Q: A lone tyrosine marks this site, on a helix beside a strand of the target, a bacterial Pleckstrin homology domain-containing protein from the Terrabacteria group.

The target sequence is: MRGSVDFDKRDQLERIQGGLVPGEELYAVYDMKGGGTGFVGLTDRRVILQDEGVVRKKRSLVSIPYSHISMLASADEGGIIRRTSDLSIVTSSGQRFDMEFRSSDKAERAYTWIIQHLR

The starting design, a 90-residue minibinder, is: MKKEELIKKLRKLAKYFKKNYGMNLEIVKALDENDDSDEPLEIHVEKGGERAYLWLKDEEEQIEAIKDLIKNLKEAEKEIIKVEKELKKQ

Predicted structure:
């Protein structure tokens, strides 16, 4: 791992680190506000999410390779202006993940990191 | 094509909203001259320090999003005008 990883909570960082493949670079692990998603890990290969869905599924980690992302947005598709601390991902299978970051700076860093791997 | 016509309409509306309401809407690299069949759409909207981002891979979803965005901008202006009229009555 080159340089320090930007992270909010050590236990979340350790969960993500324990599941990385050899050579995978971790950029950040951010704690999420509200319900839905517990935290997000951003690597050079994928987005890793802790899903806390309403259906009361166990705290499972979901792996979303960048090639599987069909939408990245800071708002609902109908909204024009949104809170800058929010991001949503829709996968090619139609799954939706909503992320509310603890600050707008972290949401912008996450967007910038993810979009670089979608280009 | 239909997508390109919609983008032209959105650009005109974006200029209008920038002039009249201080909203910045930018279509980022939406029409790169590359010949790839998958041309993603990336839109950034900024107003009063708040920012919104939209990136869409699929053309069909892009077309619908542009249509919705145009519709929502027109509805937002109608609401602005309505609120301004109500304030003048007071």
């Amino acid at each position: 791992m080159r340089g320090s990883v930007d992270f909010d909570k050590r236990d979340q960082l350790e969960r993500i680190q324990g599941g990385l493949v050899p050579g995978e670079e971790l950029y950040a692990v951010y704690d999420m506000k509200g319900g839905g998603t517990g935290f997000v890990g951003l690597t050079d290969r994928r987005v890793i999410l802790q899903d806390e869905g309403v259906v009361r599924k166990k705290r499972s980690l979901v792996s979303i390779p960048y090639s599987h992302i069909s939408m990245l947005a800071s708002a609902d598709e109908g909204g024009i202006i949104r809170r800058t601390s929010d991001l949503s991902i829709v996968t090619s299978s139609g799954q939706r993940f909503d992320m509310e970051f603890r600050s707008s700076d972290k949401a912008e860093r996450a967007y910038t990191w993810i979009i670089q791997h979608l280009r | 094509m239909k997508k390109e016509e919609l983008i032209k309409k959105l650009r005109k509306l974006a200029k209008y909203f920038k002039k009249n309401y201080g909203m910045n809407l930018e279509i980022v690299k939406a029409l790169d001259e590359n010949d790839d069949s998958d041309e993603p759409l990336e839109i950034h909207v900024e107003k009063g320090g708040e920012r919104a981002y939209l990136w869409l891979k699929d053309e069909e979803e892009q077309i619908e999003a542009i249509k919705d965005l145009i519709k929502n901008l027109k509805e937002a202006e109608k609401e602005i005008i309505k609120v301004e009229k109500e304030l003048k009555k007071q």

How do they meet?

A: All structures and outcomes here are computed predictions, not measurements of binding. The binder's third strand pairs with the target's strand at L72 and S74. That tyrosine, target Y111, hydrogen-bonds to binder E42 and H44, while a target loop carrying I80 and I81 rests against the binder's sheet and second helix.

Q: What does W55H do to the binder?

A: W55, on the third strand, nestles among target I69, S70, M71, L72, I115 and L118, with a backbone hydrogen bond to L72. Histidine is expected to hurt badly. The mutant has no reliable predicted placement, probably because a smaller, more polar ring cannot fill this largely hydrophobic pocket. W55 stays.

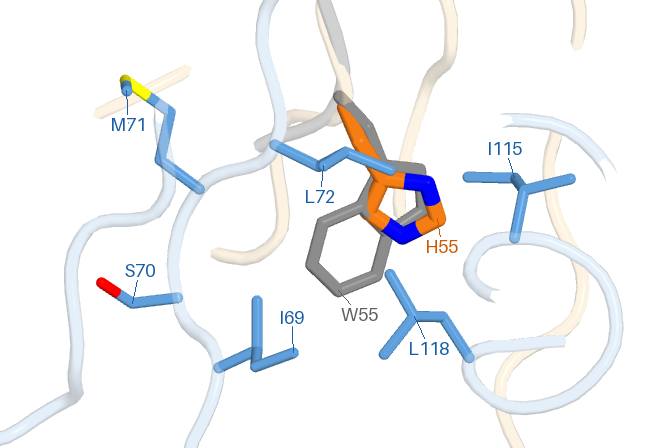
W55H laid onto the earlier design's pose, with the old side chain gray, the new one orange and target residues, including L72, I115 and L118, blue. These views use one predicted model apiece and draw its polar contacts as dashes; the discussion ignores those that don't recur across predictions.

Q: And L56I, next door?

A: Binder L56 lies against target M71. The prediction is essentially unchanged. Isoleucine touches the same methionine, so either shape seems adequate, and the design keeps leucine.

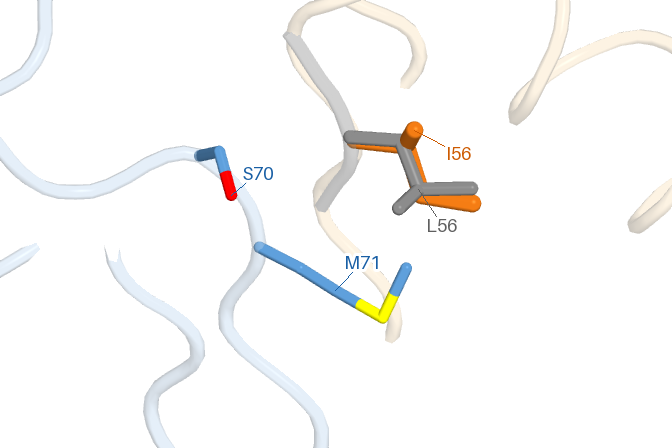
L56I beside target S70 and M71.

Q: What about Y53R, on the same strand?

A: Binder Y53 pairs its backbone with target S74 and leans on target Y111. Arginine is expected to help greatly, making this the best design so far. It keeps those interactions and adds a salt bridge to target E108, plausibly because its long stem can lie along the tyrosine while its charged tip reaches the acid. The pose also shifts: binder R51 gains backbone pairing and a salt bridge with target D76, while binder N72 loses its hydrogen bond to target G78.

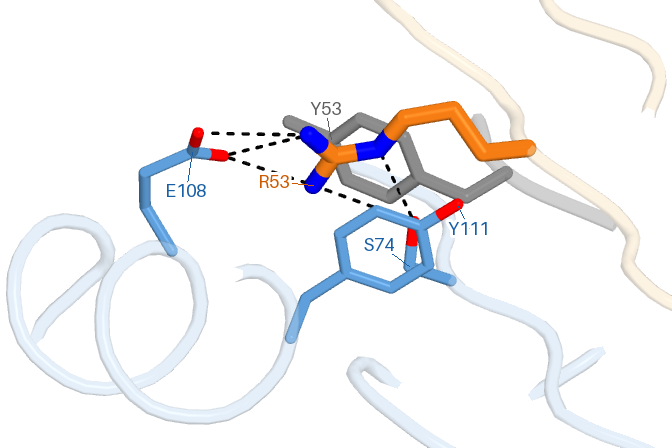
Y53R with target S74, E108 and Y111.

Q: With R53 in place, how does E50K fare?

A: Binder E50, early in the third strand, sits against target E77, negative charge beside negative charge. Lysine is expected to help, and it is carried forward. It touches target D76 and E77 without a defined salt bridge, so the likely benefit is trading repulsion for a charge that suits this acidic loop.

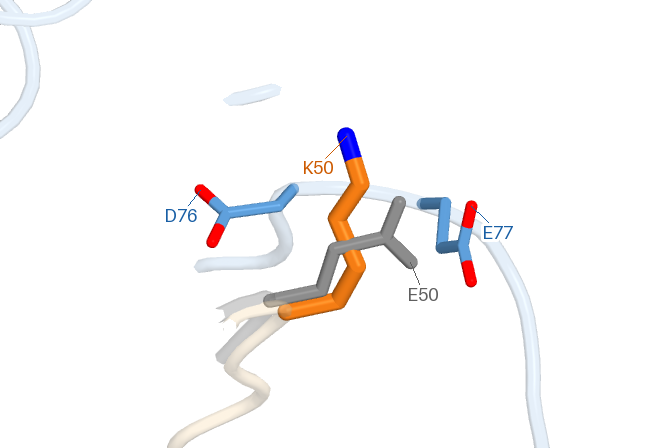
E50K near target D76 and E77.

Q: What happens with R53I?

A: Binder R53 hydrogen-bonds to target S74, bridges to E108 and rests on Y111. This substitution is expected to hurt severely. Isoleucine retains the backbone pairing and tyrosine contact but loses the side-chain hydrogen bond and salt bridge, and binder E42 parts from target R119. Those polar losses probably explain the drop, and arginine remains.

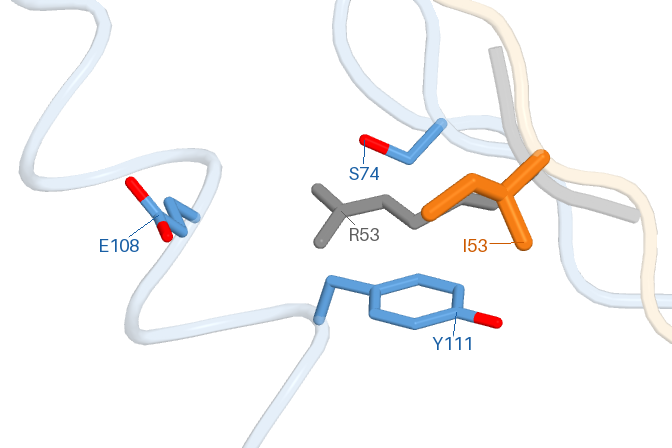
R53I with target S74, E108 and Y111.

Q: How about L69F, in the binder's second helix?

A: L69 touches target I80 and I81. The mutant comes out level with the best design so far and is not kept. Phenylalanine makes no lasting target contact, while binder K47 picks up target I80, which suggests that the loop can find support elsewhere.

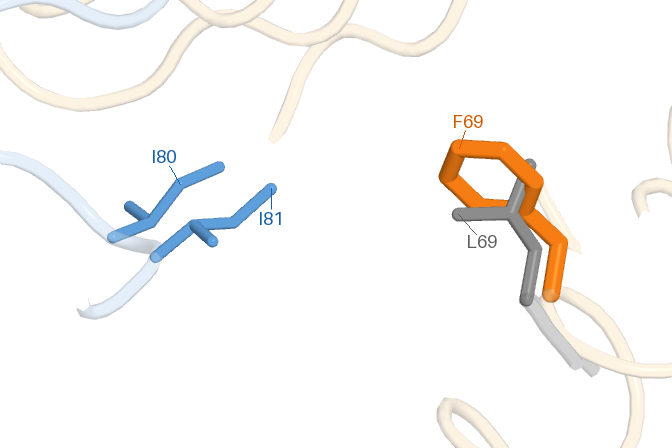
L69F with target I80 and I81.

Q: And D68K, in that same helix?

A: Binder D68 has no consistent contact with the target. Reversing its charge is expected to make little difference. Lysine finds no partner either, so despite some reshuffling around the target loop, the position seems peripheral. D68 stays.

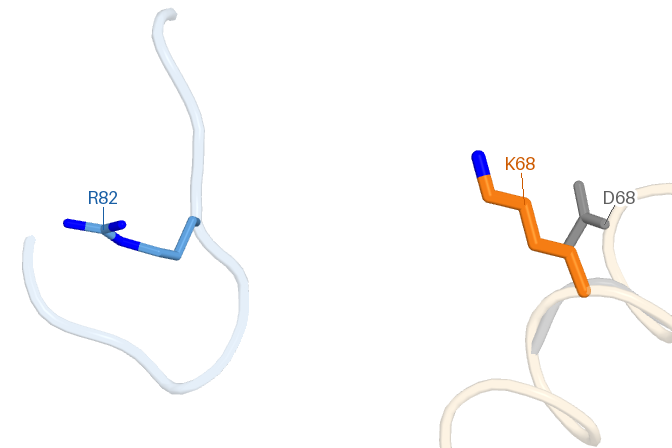
D68K with target R82.

Q: What does W55I do?

A: The binder's tryptophan still spans the pocket from target I69 through L72 to I115 and L118. Isoleucine is expected to hurt a great deal. It holds the backbone bond and touches target L72, I115 and L118, but no longer reaches I69, S70 or M71. Taken with histidine, this suggests that the pocket needs tryptophan's breadth as well as its hydrophobicity. W55 is retained.

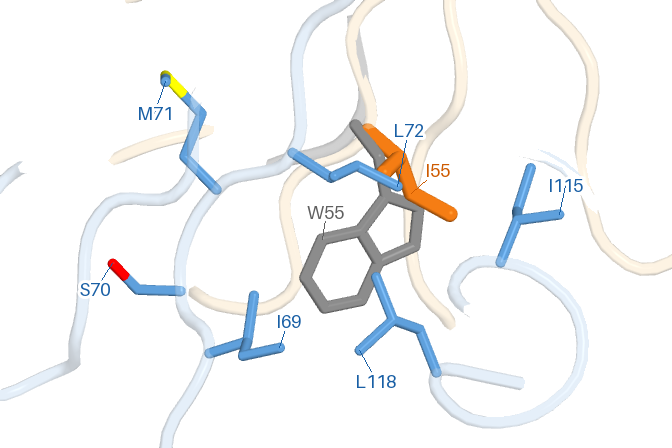
W55I among target I69, S70, M71, L72, I115 and L118.

Q: And L54F, between the binder's arginine and tryptophan?

A: L54 contacts target M71 and I81. Phenylalanine is expected to help, and it joins the best design so far. The ring settles on target A73, while binder F17 and K47 gain contact with target I80, and binder K50 moves from target E77 to G78. A few other contacts drop away. The larger aromatic side chain may seat the target loop better against the binder.

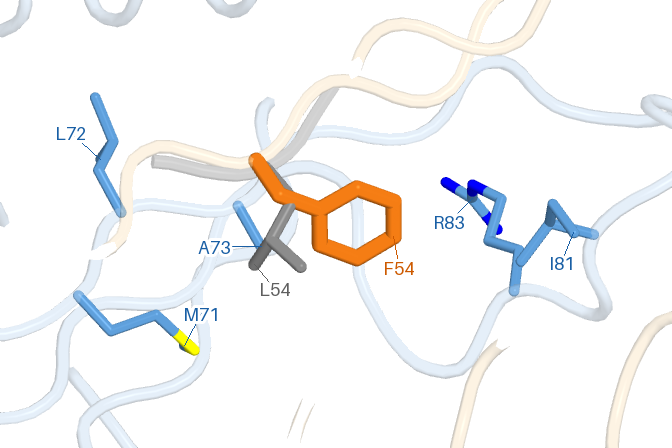
L54F with target M71, L72, A73, I81 and R83.

Q: What about K47H, on the binder's second strand?

A: K47 now rests against target I80. Histidine is expected neither to help nor to hurt. It touches I80 too, so this contact apparently does not depend on lysine's charge. The design keeps K47.

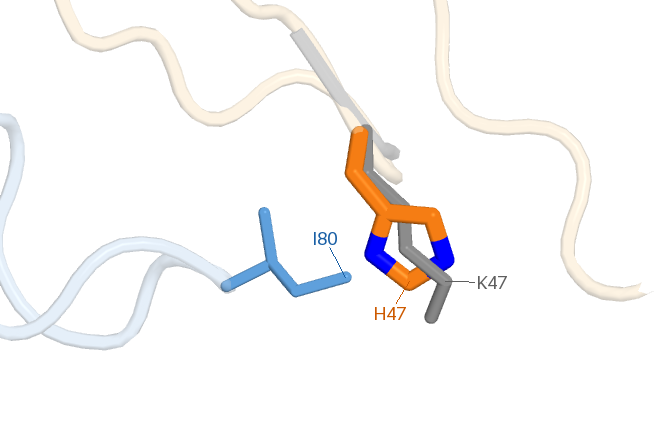
K47H beside target I80.

Q: How does E61I turn out?

A: Binder E61, in the second helix, touches target S70 and hydrogen-bonds to it. Isoleucine is expected to hurt sharply, and no trustworthy arrangement of the complex emerges. Its side chain cannot form that bond, which may secure this end of the paired strands, though without a pose the explanation is tentative. E61 stays.

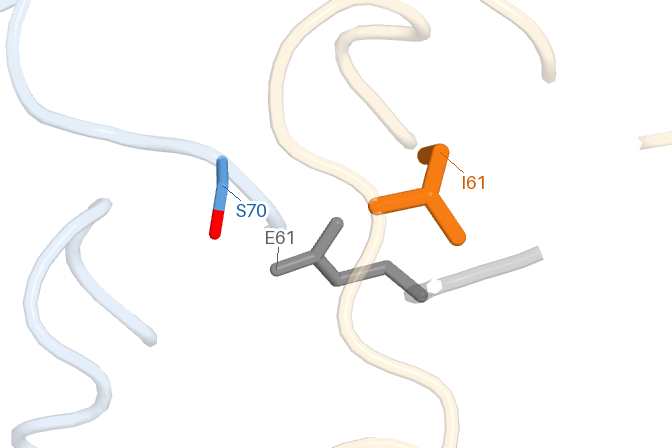
E61I with target S70.

Q: And N72E, farther along the helix?

A: Binder N72 only grazes target I81 at this stage. No appreciable change is predicted. Glutamate lies against target I81 and R83 but forms no salt bridge with that arginine, perhaps explaining why the added charge brings no gain. It is not adopted.

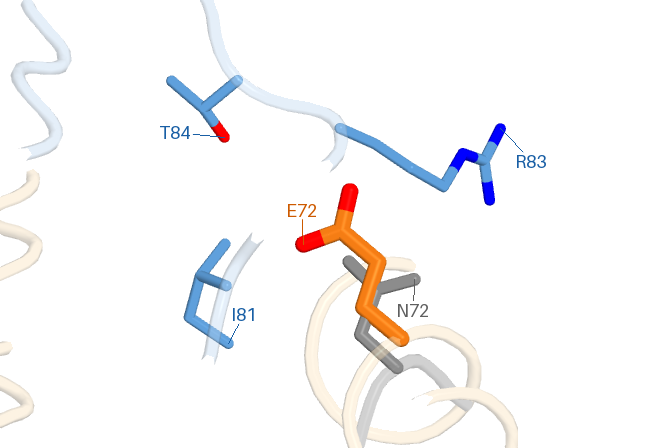
N72E near target I81, R83 and T84.

Q: What does P40V do?

A: P40 sits in a binder loop without a regular partner on the target. The expected effect is negligible. Valine also stays clear, and although binder W55 loses target M71 and binder K57 loses its bond to target S67, those contacts seem dispensable here. Proline remains.

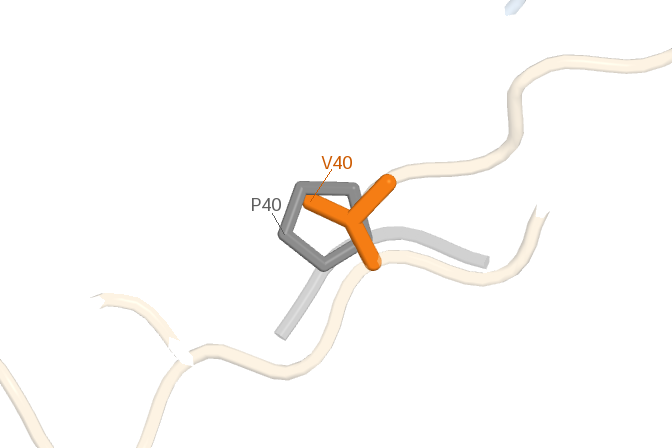
P40V, with no target residue close enough to draw.

Q: What about F54W?

A: Binder F54 rests on target A73. Tryptophan is predicted to do about equally well. It keeps A73 and adds target I81, while binder W55 slips off target M71. Either aromatic ring appears to fit, with no advantage from extra bulk, so F54 stays.

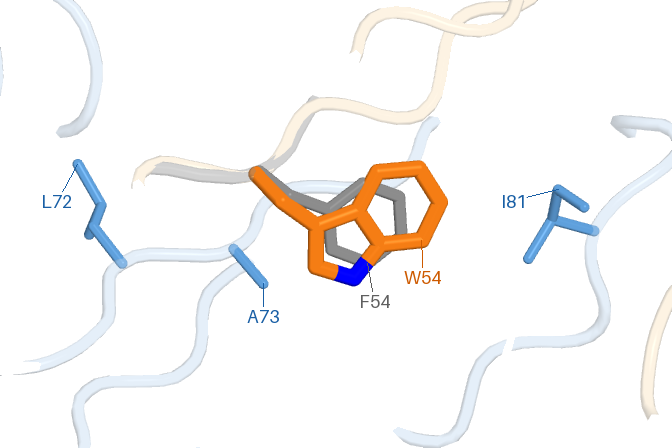
F54W with target L72, A73 and I81.

Q: And F17K, in the binder's first helix?

A: F17 touches target I80. Lysine is expected to hurt, so it is left out. It makes no stable target contact, and binder V45 and L73 both lose target I81. A charge here probably disrupts the hydrophobic surface that receives the loop's isoleucines.

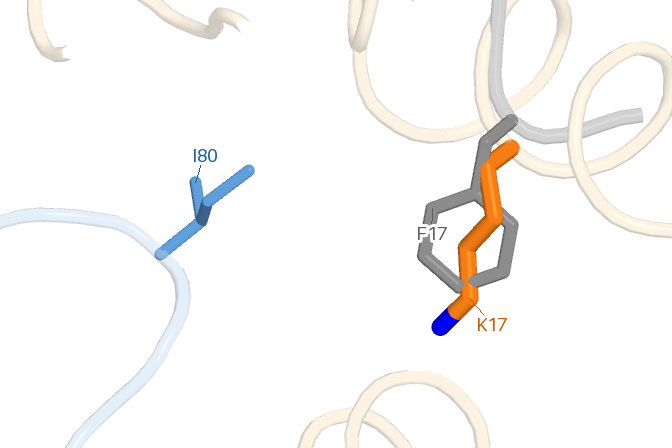
F17K with target I80.

Q: How does R53F fare?

A: Binder R53 still engages target S74, E108 and Y111. Phenylalanine is expected to hurt heavily, and the mutant cannot be placed on the target with confidence. The likely trouble is that the ring offers neither a charge for E108 nor a side-chain hydrogen bond for S74. Arginine is kept.

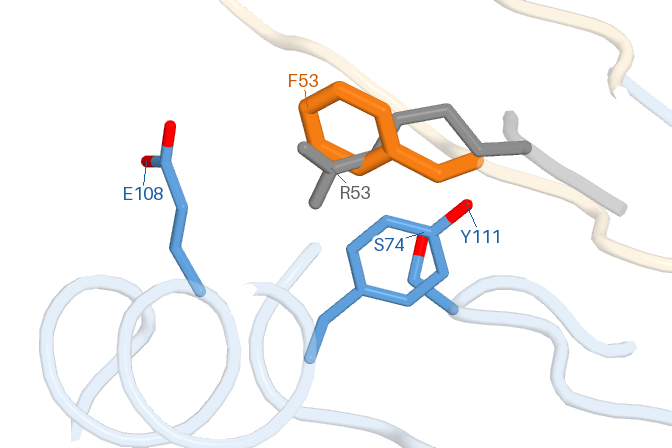
R53F with target S74, E108 and Y111.

Q: And R53M?

A: It replaces the same arginine, with its links to target S74, E108 and Y111. Methionine is expected to hurt, though less drastically than isoleucine or phenylalanine. Backbone pairing and the Y111 contact survive, but the side-chain bonds disappear, as does binder R51's salt bridge to target D76. A flexible, unbranched chain may mimic arginine's stem without replacing its tip. R53 stays.

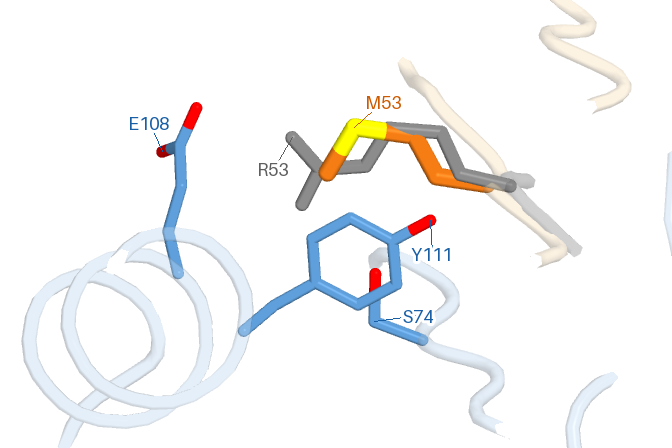
R53M with target S74, E108 and Y111.

Q: Which design is best overall?

A: The one carrying E50K/Y53R/L54F, which is predicted to be far better than the start and has a confidently modelled interface.

Its sequence is: MKKEELIKKLRKLAKYFKKNYGMNLEIVKALDENDDSDEPLEIHVEKGGKRARFWLKDEEEQIEAIKDLIKNLKEAEKEIIKVEKELKKQ

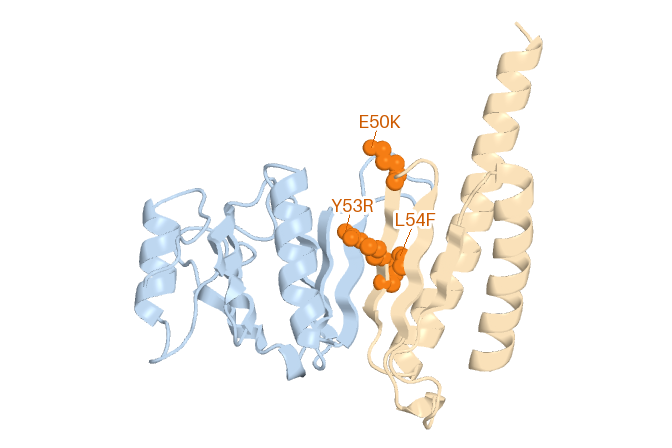
The whole final complex, with the target pale blue, the binder pale orange and the E50K/Y53R/L54F side chains as orange spheres.

Q: So what does this target want from a binder?

A: The predictions favor a strand that pairs with the target's backbone at S70, L72, S74 and D76, using binder positions 57, 55, 53 and 51. On that strand they favor tryptophan at 55, filling the pocket by target I115 and L118, and arginine at 53, joining target S74, E108 and Y111. Positive charge suits the acidic patch, with binder R51 bridging to target D76 and E108, and lysine preferred to glutamate at binder position 50.

They also favor an aromatic ring at binder position 54 over target A73, a hydrophobic surface including binder F17 for target I80 and I81, and binder E61 as a hydrogen-bond partner for target S70. Binder positions 40, 47, 56, 68, 69 and 72 tolerate the substitution tried at each. What the predictions discourage in the binder is shrinking 55, putting an uncharged side chain at 53, leaving an acid at 50, placing lysine at 17, or trading the glutamate at 61 for a hydrophobic residue like isoleucine.